User: How does a nanobody grip a surface of strands and loops where charged side chains lie among aromatic and aliphatic ones? The target is a TIGR02281 family clan AA aspartic protease from Brevundimonas, possibly just one domain of it.

Target: MSGSVSGSAVLAAAVGTSLLAAWGFGALSDKSAQAAAQPVPVVRNSEAATPIQRGPDGHYWARARIGDQPIALLVDTGAAAVVLRPADARVLGLNPETLDYSQSIRTASGMAQAASITLSHVTVAGVEVRDVAALVVQADLPHSLLGMSFLGRLSGFEATPEGLVLKP

Starting nanobody, numbered sequentially along the chain: QVKLQESGGGLVQPGGSLRLSCASSVPLSRIFVMGWYRQAPGKQRELVAGIFFFGSTNYADSVKGRFTISRDDAKNTVFLQMNSLTTEDTAVYYCNAEPLEDIDGGDYWGQGTQVTVSS

In silico complex, binder last:
């Protein structure tokens, strides 16, 4: 049967920034701590990745590039994966009518069928993650979701007054 | 490239109404947020109203209850209904659009339309 993505990778990304920065991404390059090997900058331009602005509805709306296509996603830490509505799957070049809807997922209105796919490149706010697990749902969702299959691959993410900052 | 065409400005008496239109050269489904801004002489451009692709709106405090932003996806057009106008609403009104394709925050502006409220 199909297995889920490694739970330890997701949990590591959710546990804490210091442990994830040291181990979760295979490099001891901790940009938040110090850029010791970095050349001395002429101009102090230490902007982190561009924050995702909180909308007037109180939610964070990410503008993702998936492959070559822009897709707007609702940031949702309660979603286990990136979830695509059929209209967004079509933008990505998929045919939702031919996908294998063999997975069941829980939604707010009950169980829905979903097709499992892998997105080769997803970029949000300048942060790229490869091979992102995604589900195309066979349900009329108002919006696609940016869930933990992307967010859990990061060293962290932080809500600040300037917006949601993603930490690669 | 997104092109925006404003219309509907003009001269109106205090207490009157105007409806501004902003036609987009691309479908509104490809635009993350559209908004109306205004600039009075000698002042900085300020947000008046915005409408996101997910339907939520926001308004400057000075126009809440008097102005309504709306969209017509079939016409690729966003509207600003302006009621109970006062002389303080006199400004050039600009349409702005942030398309989904420009994820680095690029936006596009219309040419502006003059609204003048005077007796």
């Amino acid at each position: 049967m199909s297995g889920s993505v490694s739970g330890s990778a997701v949990l590591a990304a959710a546990v804490g920034t210091s442990l994830l920065a040291a181990w979760g991404f295979g490099a001891l390059s901790d940009k938040s701590a110090q850029a010791a090997a970095q050349p001395v900058p002429v101009v102090r331009n230490s902007e982190a990745a561009t924050p995702i602005q909180r909308g007037p509805d109180g939610h964070y709306w990410a503008r993702a590039r998936i492959g070559d296509q822009p897709i707007a996603l609702l940031v949702d830490t309660g979603a286990a994966a990136v979830v695509l509505r059929p209209a967004d799957a079509r933008v990505l070049g998929l045919n939702p009518e031919t996908l294998d809807y063999s997975q069941s997922i829980r939604t707010a209105s009950g169980m829905a069928q979903a097709a499992s796919i892998t997105l080769s490149h997803v970029t949000v706010a300048g942060v790229e993650v490869r091979d992102v697990a995604a589900l195309v749902v066979q349900a009329d969702l108002p919006h696609s979701l940016l869930g933990m299959s992307f967010l859990g691959r990061l060293s962290g993410f932080e809500a600040t007054p300037e917006g949601l900052v993603l930490k690669p | 490239q997104v092109k925006l065409q404003e219309s509907g400005g003009g001269l109106v008496q205090p207490g009157g109404s105007l409806r501004l239109s902003c036609a987009s050269s691309v479908p509104l489904s490809r635009i993350f947020v559209m908004g109306w801004y205004r600039q009075a002489p000698g002042k900085q451009r300020e947000l008046v109203a915005g409408i996101f692709f997910f339907g939520s709106t926001n308004y400057a405090d000075s126009v809440k209850g008097r102005f309504t932003i709306s969209r017509d996806d079939a016409k690729n057009t966003v509207f600003l209904q302006m009621n109970s106008l006062t002389t303080e609403d006199t400004a050039v009104y600009y349409c702005n659009a942030e398309p989904l394709e420009d994820i680095d925050g690029g936006d596009y502006w219309g040419q502006g339309t003059q609204v003048t409220v005077s007796s």

Reply: Burying nonpolar surface helps, but any charge buried with it needs a partner to replace the water it loses. All structures and binding effects here are computed rather than measured, and may be mistaken. The starting nanobody, our first running best, has no reliable placement on the target.

User: What do Phe54Arg in the binder's CDR2 and Leu100Val in CDR3 do?

Reply: The pair is predicted to be deleterious. A ring becomes a flexible cation and a leucine gets shorter, but neither design docks convincingly, so contacts cannot explain the loss.

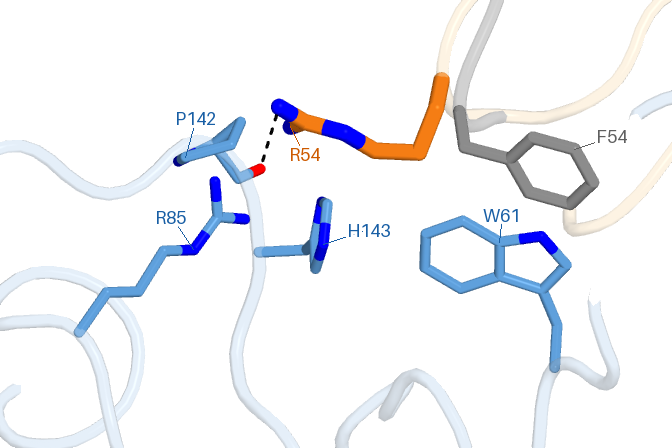
Phe54Arg near target Trp61, Arg85 and His143, with the old binder overlaid on the new pose; old side chains are gray, new ones orange and target residues blue. Throughout, dashed lines are the polar contacts of just the one model drawn; only those that persist from model to model count as bonds in the text.

User: And Glu101Met, in CDR3?

Reply: This mutant is expected to be a weaker binder than the start. It trades a carboxylate for a nonpolar thioether, with no trustworthy contacts before or after.

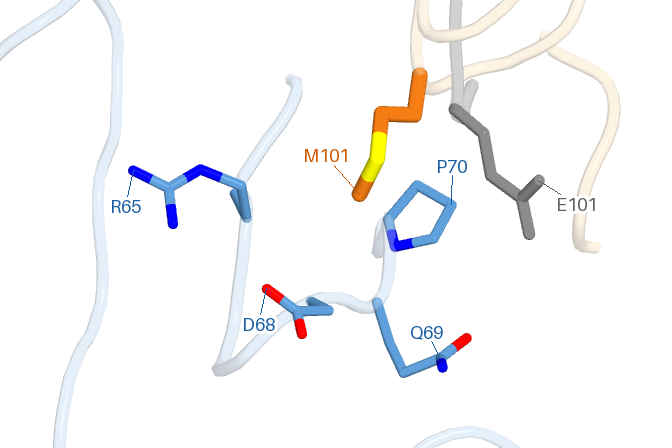
Glu101Met near target Arg65, Asp68 and Pro70, with the old binder superposed.

User: How about Phe54Asn with Glu98Pro in CDR3?

Reply: Together they are predicted to be deleterious. One replaces a ring with a small amide, and the other removes a charge and constrains the backbone. Placement remains uncertain, leaving the cause open.

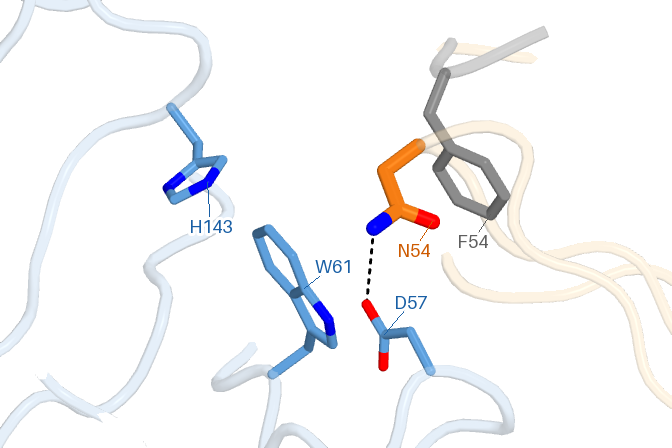
Phe54Asn with target Asp57, Trp61 and His143.

User: What about Phe54Leu alone?

Reply: Weaker binding than the start is expected. There is no dependable interface to inspect, but leucine is hydrophobic too, so greasiness alone seems insufficient here.

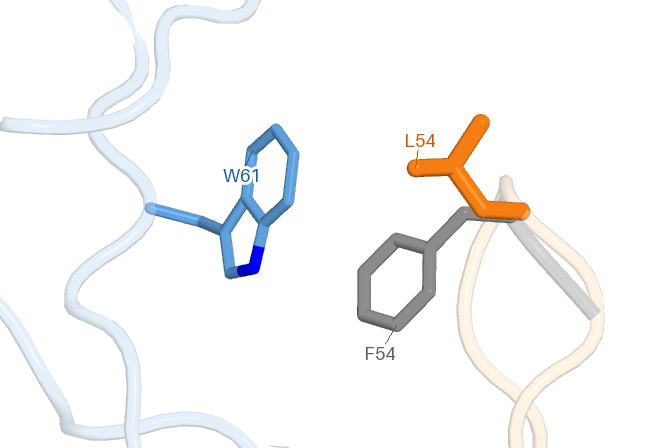
Phe54Leu beside target Trp61, with the old binder superposed.

User: Suppose Phe54Asn is paired with Phe32Ser in CDR1.

Reply: The prediction is deleterious. Two aromatic rings give way to small polar groups, and with the complex still unresolved, neither swap can be singled out.

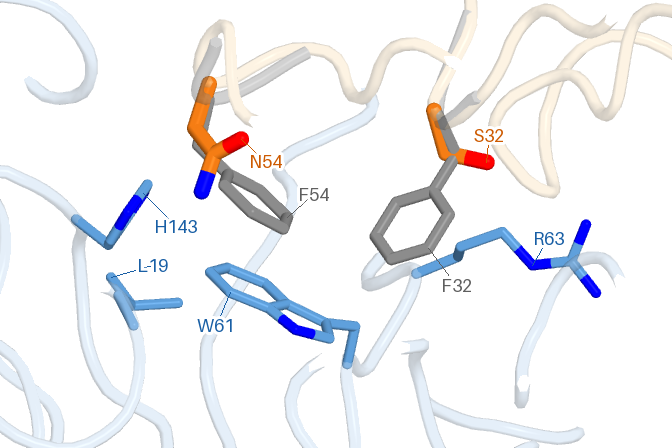
Phe54Asn and Phe32Ser with target Leu19, Trp61, Arg63 and His143, the old binder superposed.

User: What if CDR2 takes both Phe53Leu and Phe54Leu?

Reply: That is expected to make a weaker binder, again without a clear docking position. Phe54Leu already loses by itself, so this says little about position 53.

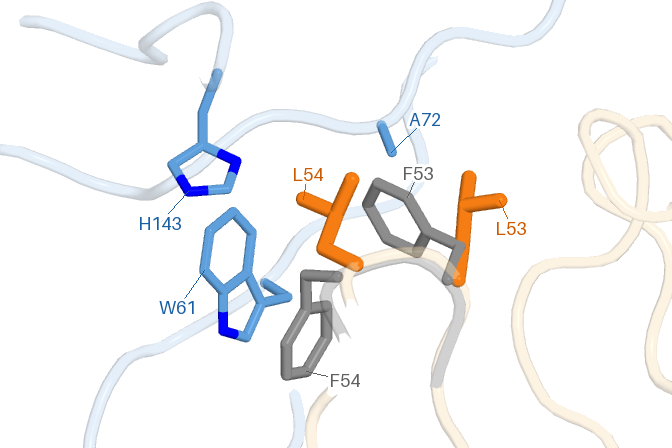
Phe53Leu and Phe54Leu with target Trp61, Ala72 and His143, the old binder superposed.

User: What does Ser56Arg do in the same loop?

Reply: It is predicted to be deleterious relative to the start. The long, charged side chain brings no credible binding arrangement, so no contact accounts for the result.

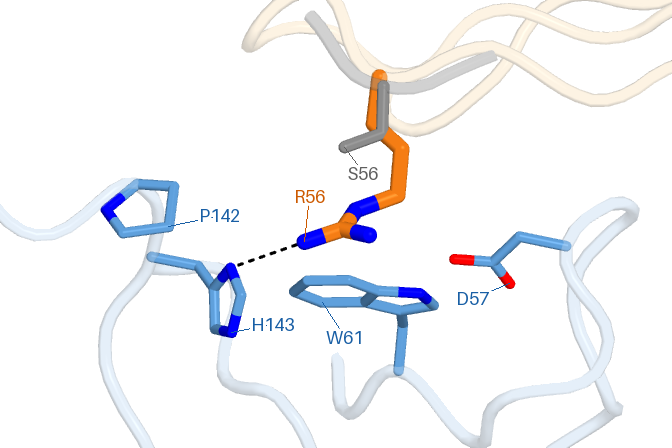
Ser56Arg near target Asp57, Trp61 and His143, with the old binder superposed.

User: And Phe54Tyr?

Reply: This swap is predicted to be beneficial, and the mutant becomes the running best. The nanobody now has a defined position, with Tyr54 lying against the target's Asp57 and Trp61. Tyrosine keeps the ring and adds a hydroxyl, which plausibly suits a spot that is both aromatic and polar.

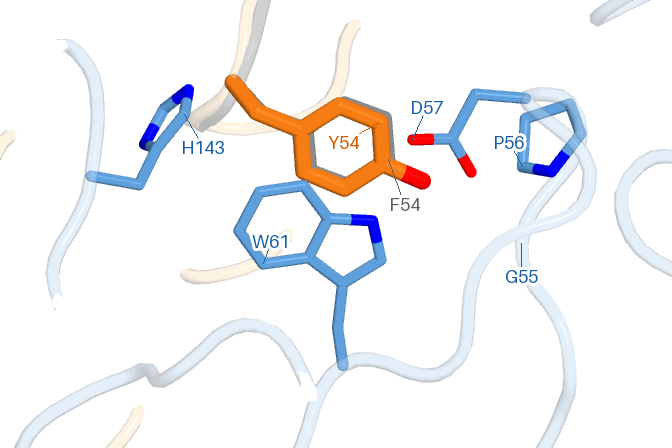
Phe54Tyr among target Pro56, Asp57, Trp61 and His143, with the old binder superposed.

User: With Tyr54 in place, how does Ser56Arg fare?

Reply: It is expected to be a weaker binder than the running best. Ser56 only grazes the target's Pro56 and Asp57, and with arginine the placement becomes unreliable. A nearby acid evidently does not guarantee a useful salt bridge; the larger side chain may fit poorly.

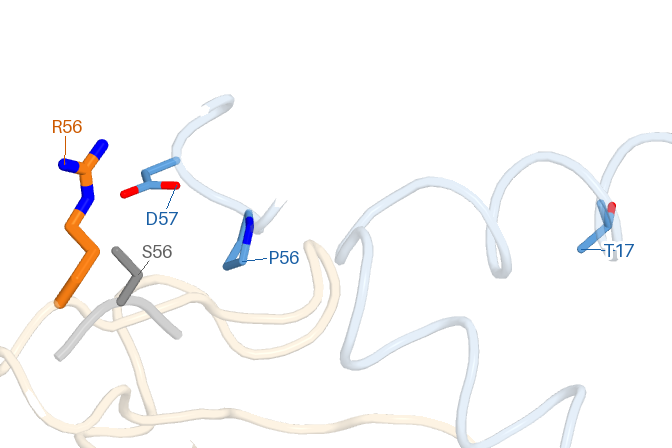
Ser56Arg with target Thr17, Pro56 and Asp57.

User: What about Phe52Val, also in CDR2?

Reply: A deleterious effect is predicted. Phe52 rests on the target's Leu28 and Pro56, whereas the valine mutant has no settled position. Valine is probably too short to cover that nonpolar surface, and Phe52 stays.

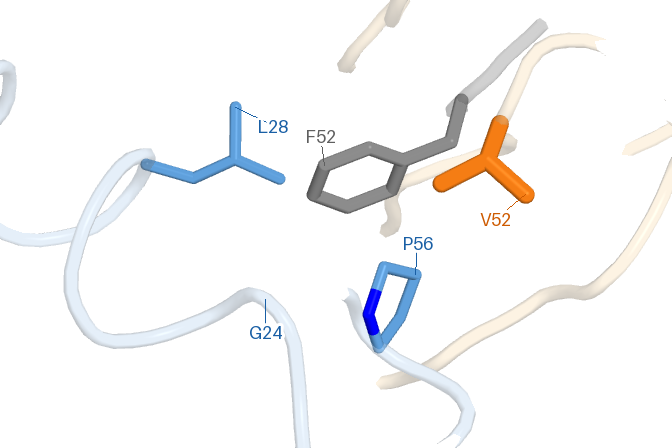
Phe52Val with target Gly24, Leu28 and Pro56.

User: What happens with Glu101Asp and Asp102Val in CDR3?

Reply: This mutant is expected to be a much stronger binder, and takes over as the running best. Glu101 makes a backbone hydrogen bond to the target's Arg65, whereas Asp101 forms a salt bridge with it; both touch target Pro70. Asp102 merely brushes target Arg63, while Val102 nestles against Arg63 and Arg65. The binder shifts, and its Ile103 loses contact with Arg63.

Arginine offers both a charged tip and a hydrocarbon stem, so an acid beside a nonpolar residue may satisfy both. The gain belongs to the pair, since neither swap is tested alone.

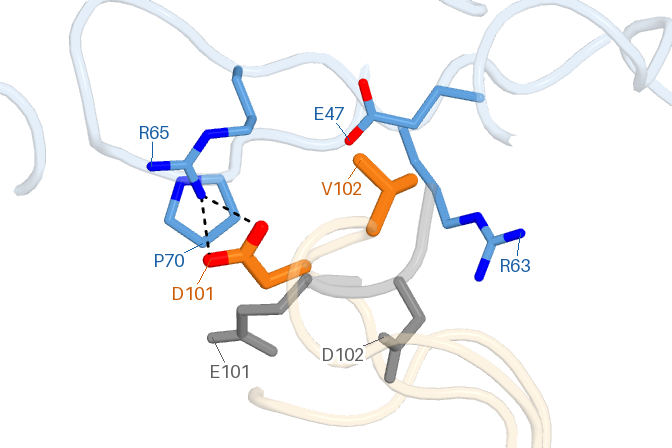
Glu101Asp and Asp102Val with target Glu47, Arg63, Arg65 and Pro70.

User: From there, what do Tyr54Arg and Leu100Tyr do?

Reply: They are predicted to be strongly deleterious. In the running best, Tyr54 touches the target's Asp57 and Trp61 and hydrogen-bonds to the latter, while Leu100 sits against target Pro70 and Ala72. The mutant has no dependable placement, and disturbing either patch could be responsible.

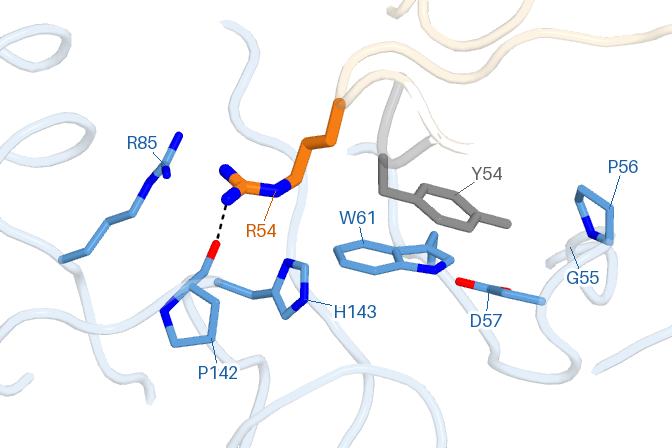
Tyr54Arg with target Asp57, Trp61, Arg85 and His143.

User: And Asn58Met in CDR2 with Leu100Phe?

Reply: A far weaker binder is expected. Asn58 leans on the target's Pro56 and Leu100 on Pro70 and Ala72, but with both enlarged, the docking becomes uncertain. A ring may be too bulky at position 100, although both aromatic swaps there come with another change.

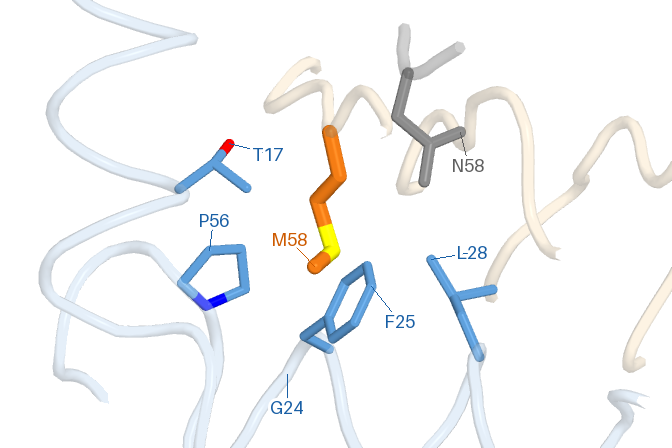
Asn58Met with target Gly24, Phe25, Leu28 and Pro56.

User: How do Phe52Tyr and Phe53Ile fare together?

Reply: The combination is predicted to be beneficial and becomes the running best. Tyr52 keeps phenylalanine's contact with the target's Pro56. Phe53 lies against target Trp61 and Ala72, whereas Ile53 just skims Ala72. As the binder shifts, its Leu47 leaves target Phe25 and its Tyr54 leaves Asp57. These mostly lost contacts do not explain the gain, and neither swap can take sole credit.

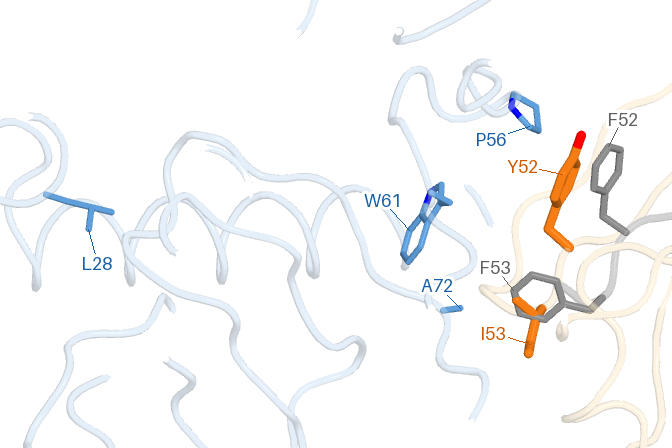
Phe52Tyr and Phe53Ile with target Leu28, Pro56, Trp61 and Ala72.

User: What about Tyr54Pro with Gly55Arg, both in CDR2?

Reply: The predicted effect is severely deleterious. Tyr54's contact with the target's Trp61 disappears, the binder moves, and neither new residue holds a lasting contact. Gly55 has none either, but adding proline and removing glycine both restrict the backbone, so a distorted loop may compound the loss of the ring.

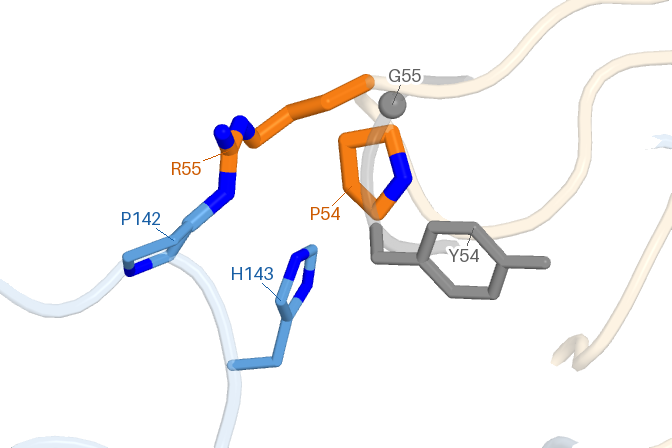
Tyr54Pro and Gly55Arg near target Pro142 and His143, with the old binder superposed.

User: And Tyr54Arg by itself?

Reply: It is expected to bind much more weakly than the running best. Like tyrosine, Arg54 touches the target's Trp61, and it adds a salt bridge to target Asp88. However, it also presses against target Arg85, bringing like charges together. The binder shifts, and its Phe32 picks up target Ala72. Repulsion and the loss of the aromatic ring probably outweigh these new contacts.

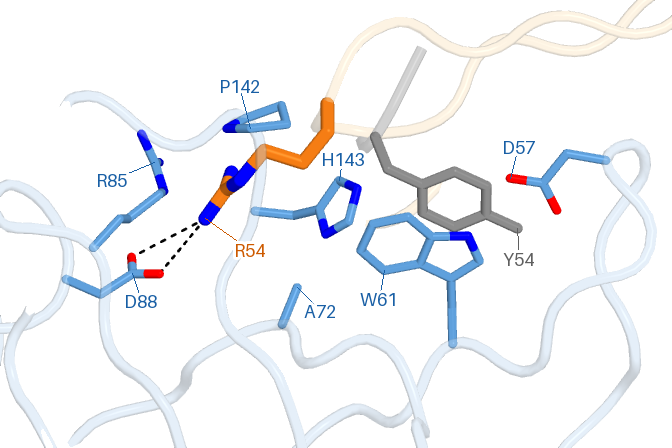
Tyr54Arg with target Trp61, Ala72, Arg85 and Asp88.

User: What do Phe32Ile and Tyr52Leu do?

Reply: A large deleterious effect is predicted. Phe32 lies against the target's Trp61 and Arg63, and Tyr52 against Pro56; with both aliphatic, no reliable complex emerges. Flat rings generally pair well with tryptophan, arginine and proline, so either loss could matter, though the one at 52 echoes Phe52Val.

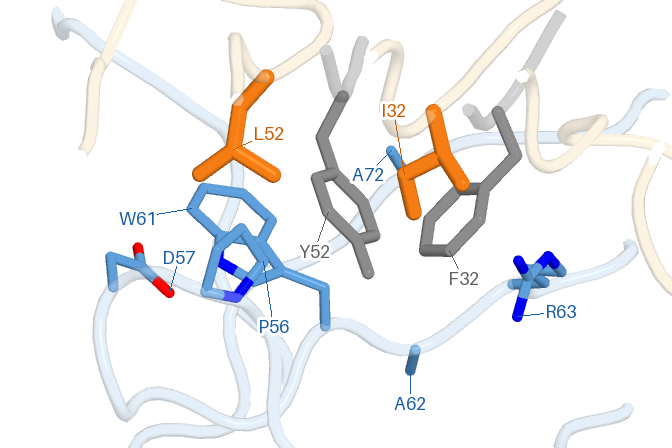
Phe32Ile and Tyr52Leu with target Pro56, Trp61, Arg63 and Ala72.

User: Which design is best overall?

Reply: The one carrying Phe52Tyr, Phe53Ile, Phe54Tyr, Glu101Asp and Asp102Val. It is expected to be a far stronger binder than the start, and its interface is modelled with confidence.

Its sequence: QVKLQESGGGLVQPGGSLRLSCASSVPLSRIFVMGWYRQAPGKQRELVAGIYIYGSTNYADSVKGRFTISRDDAKNTVFLQMNSLTTEDTAVYYCNAEPLDVIDGGDYWGQGTQVTVSS

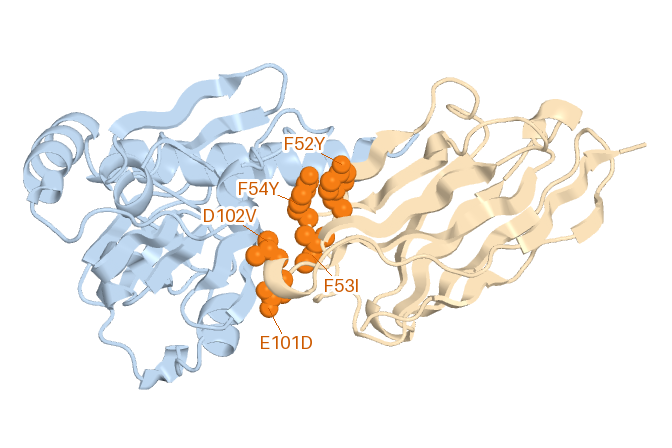
The whole final complex, target pale blue and binder pale orange, with side chains that differ from the start as orange spheres.

User: So what does this target want from a binder?

Reply: The predictions favor aromatic rings from CDR1 and CDR2: Tyr54 against the target's Trp61, Phe32 against Trp61 and Arg63, and tyrosine or phenylalanine at 52 against Pro56, which the binder's Asn58 also touches. Position 53 can do without a ring, at least alongside Tyr52.

In CDR3, they favor one acid among nonpolar side chains. Asp101 pairs with the target's Arg65, Val102 covers Arg63 and Arg65, and Ile103 adjoins Arg65. Leu100 spans target Arg63, Pro70, Ile71 and Ala72, while the backbone of Pro99 hydrogen-bonds to Arg63.

They argue against arginine at binder positions 54 and 56, and against giving up the rings at 52 and 54. Replacing Phe32, Asn58 or Leu100 also looks risky, though that evidence comes only from paired swaps.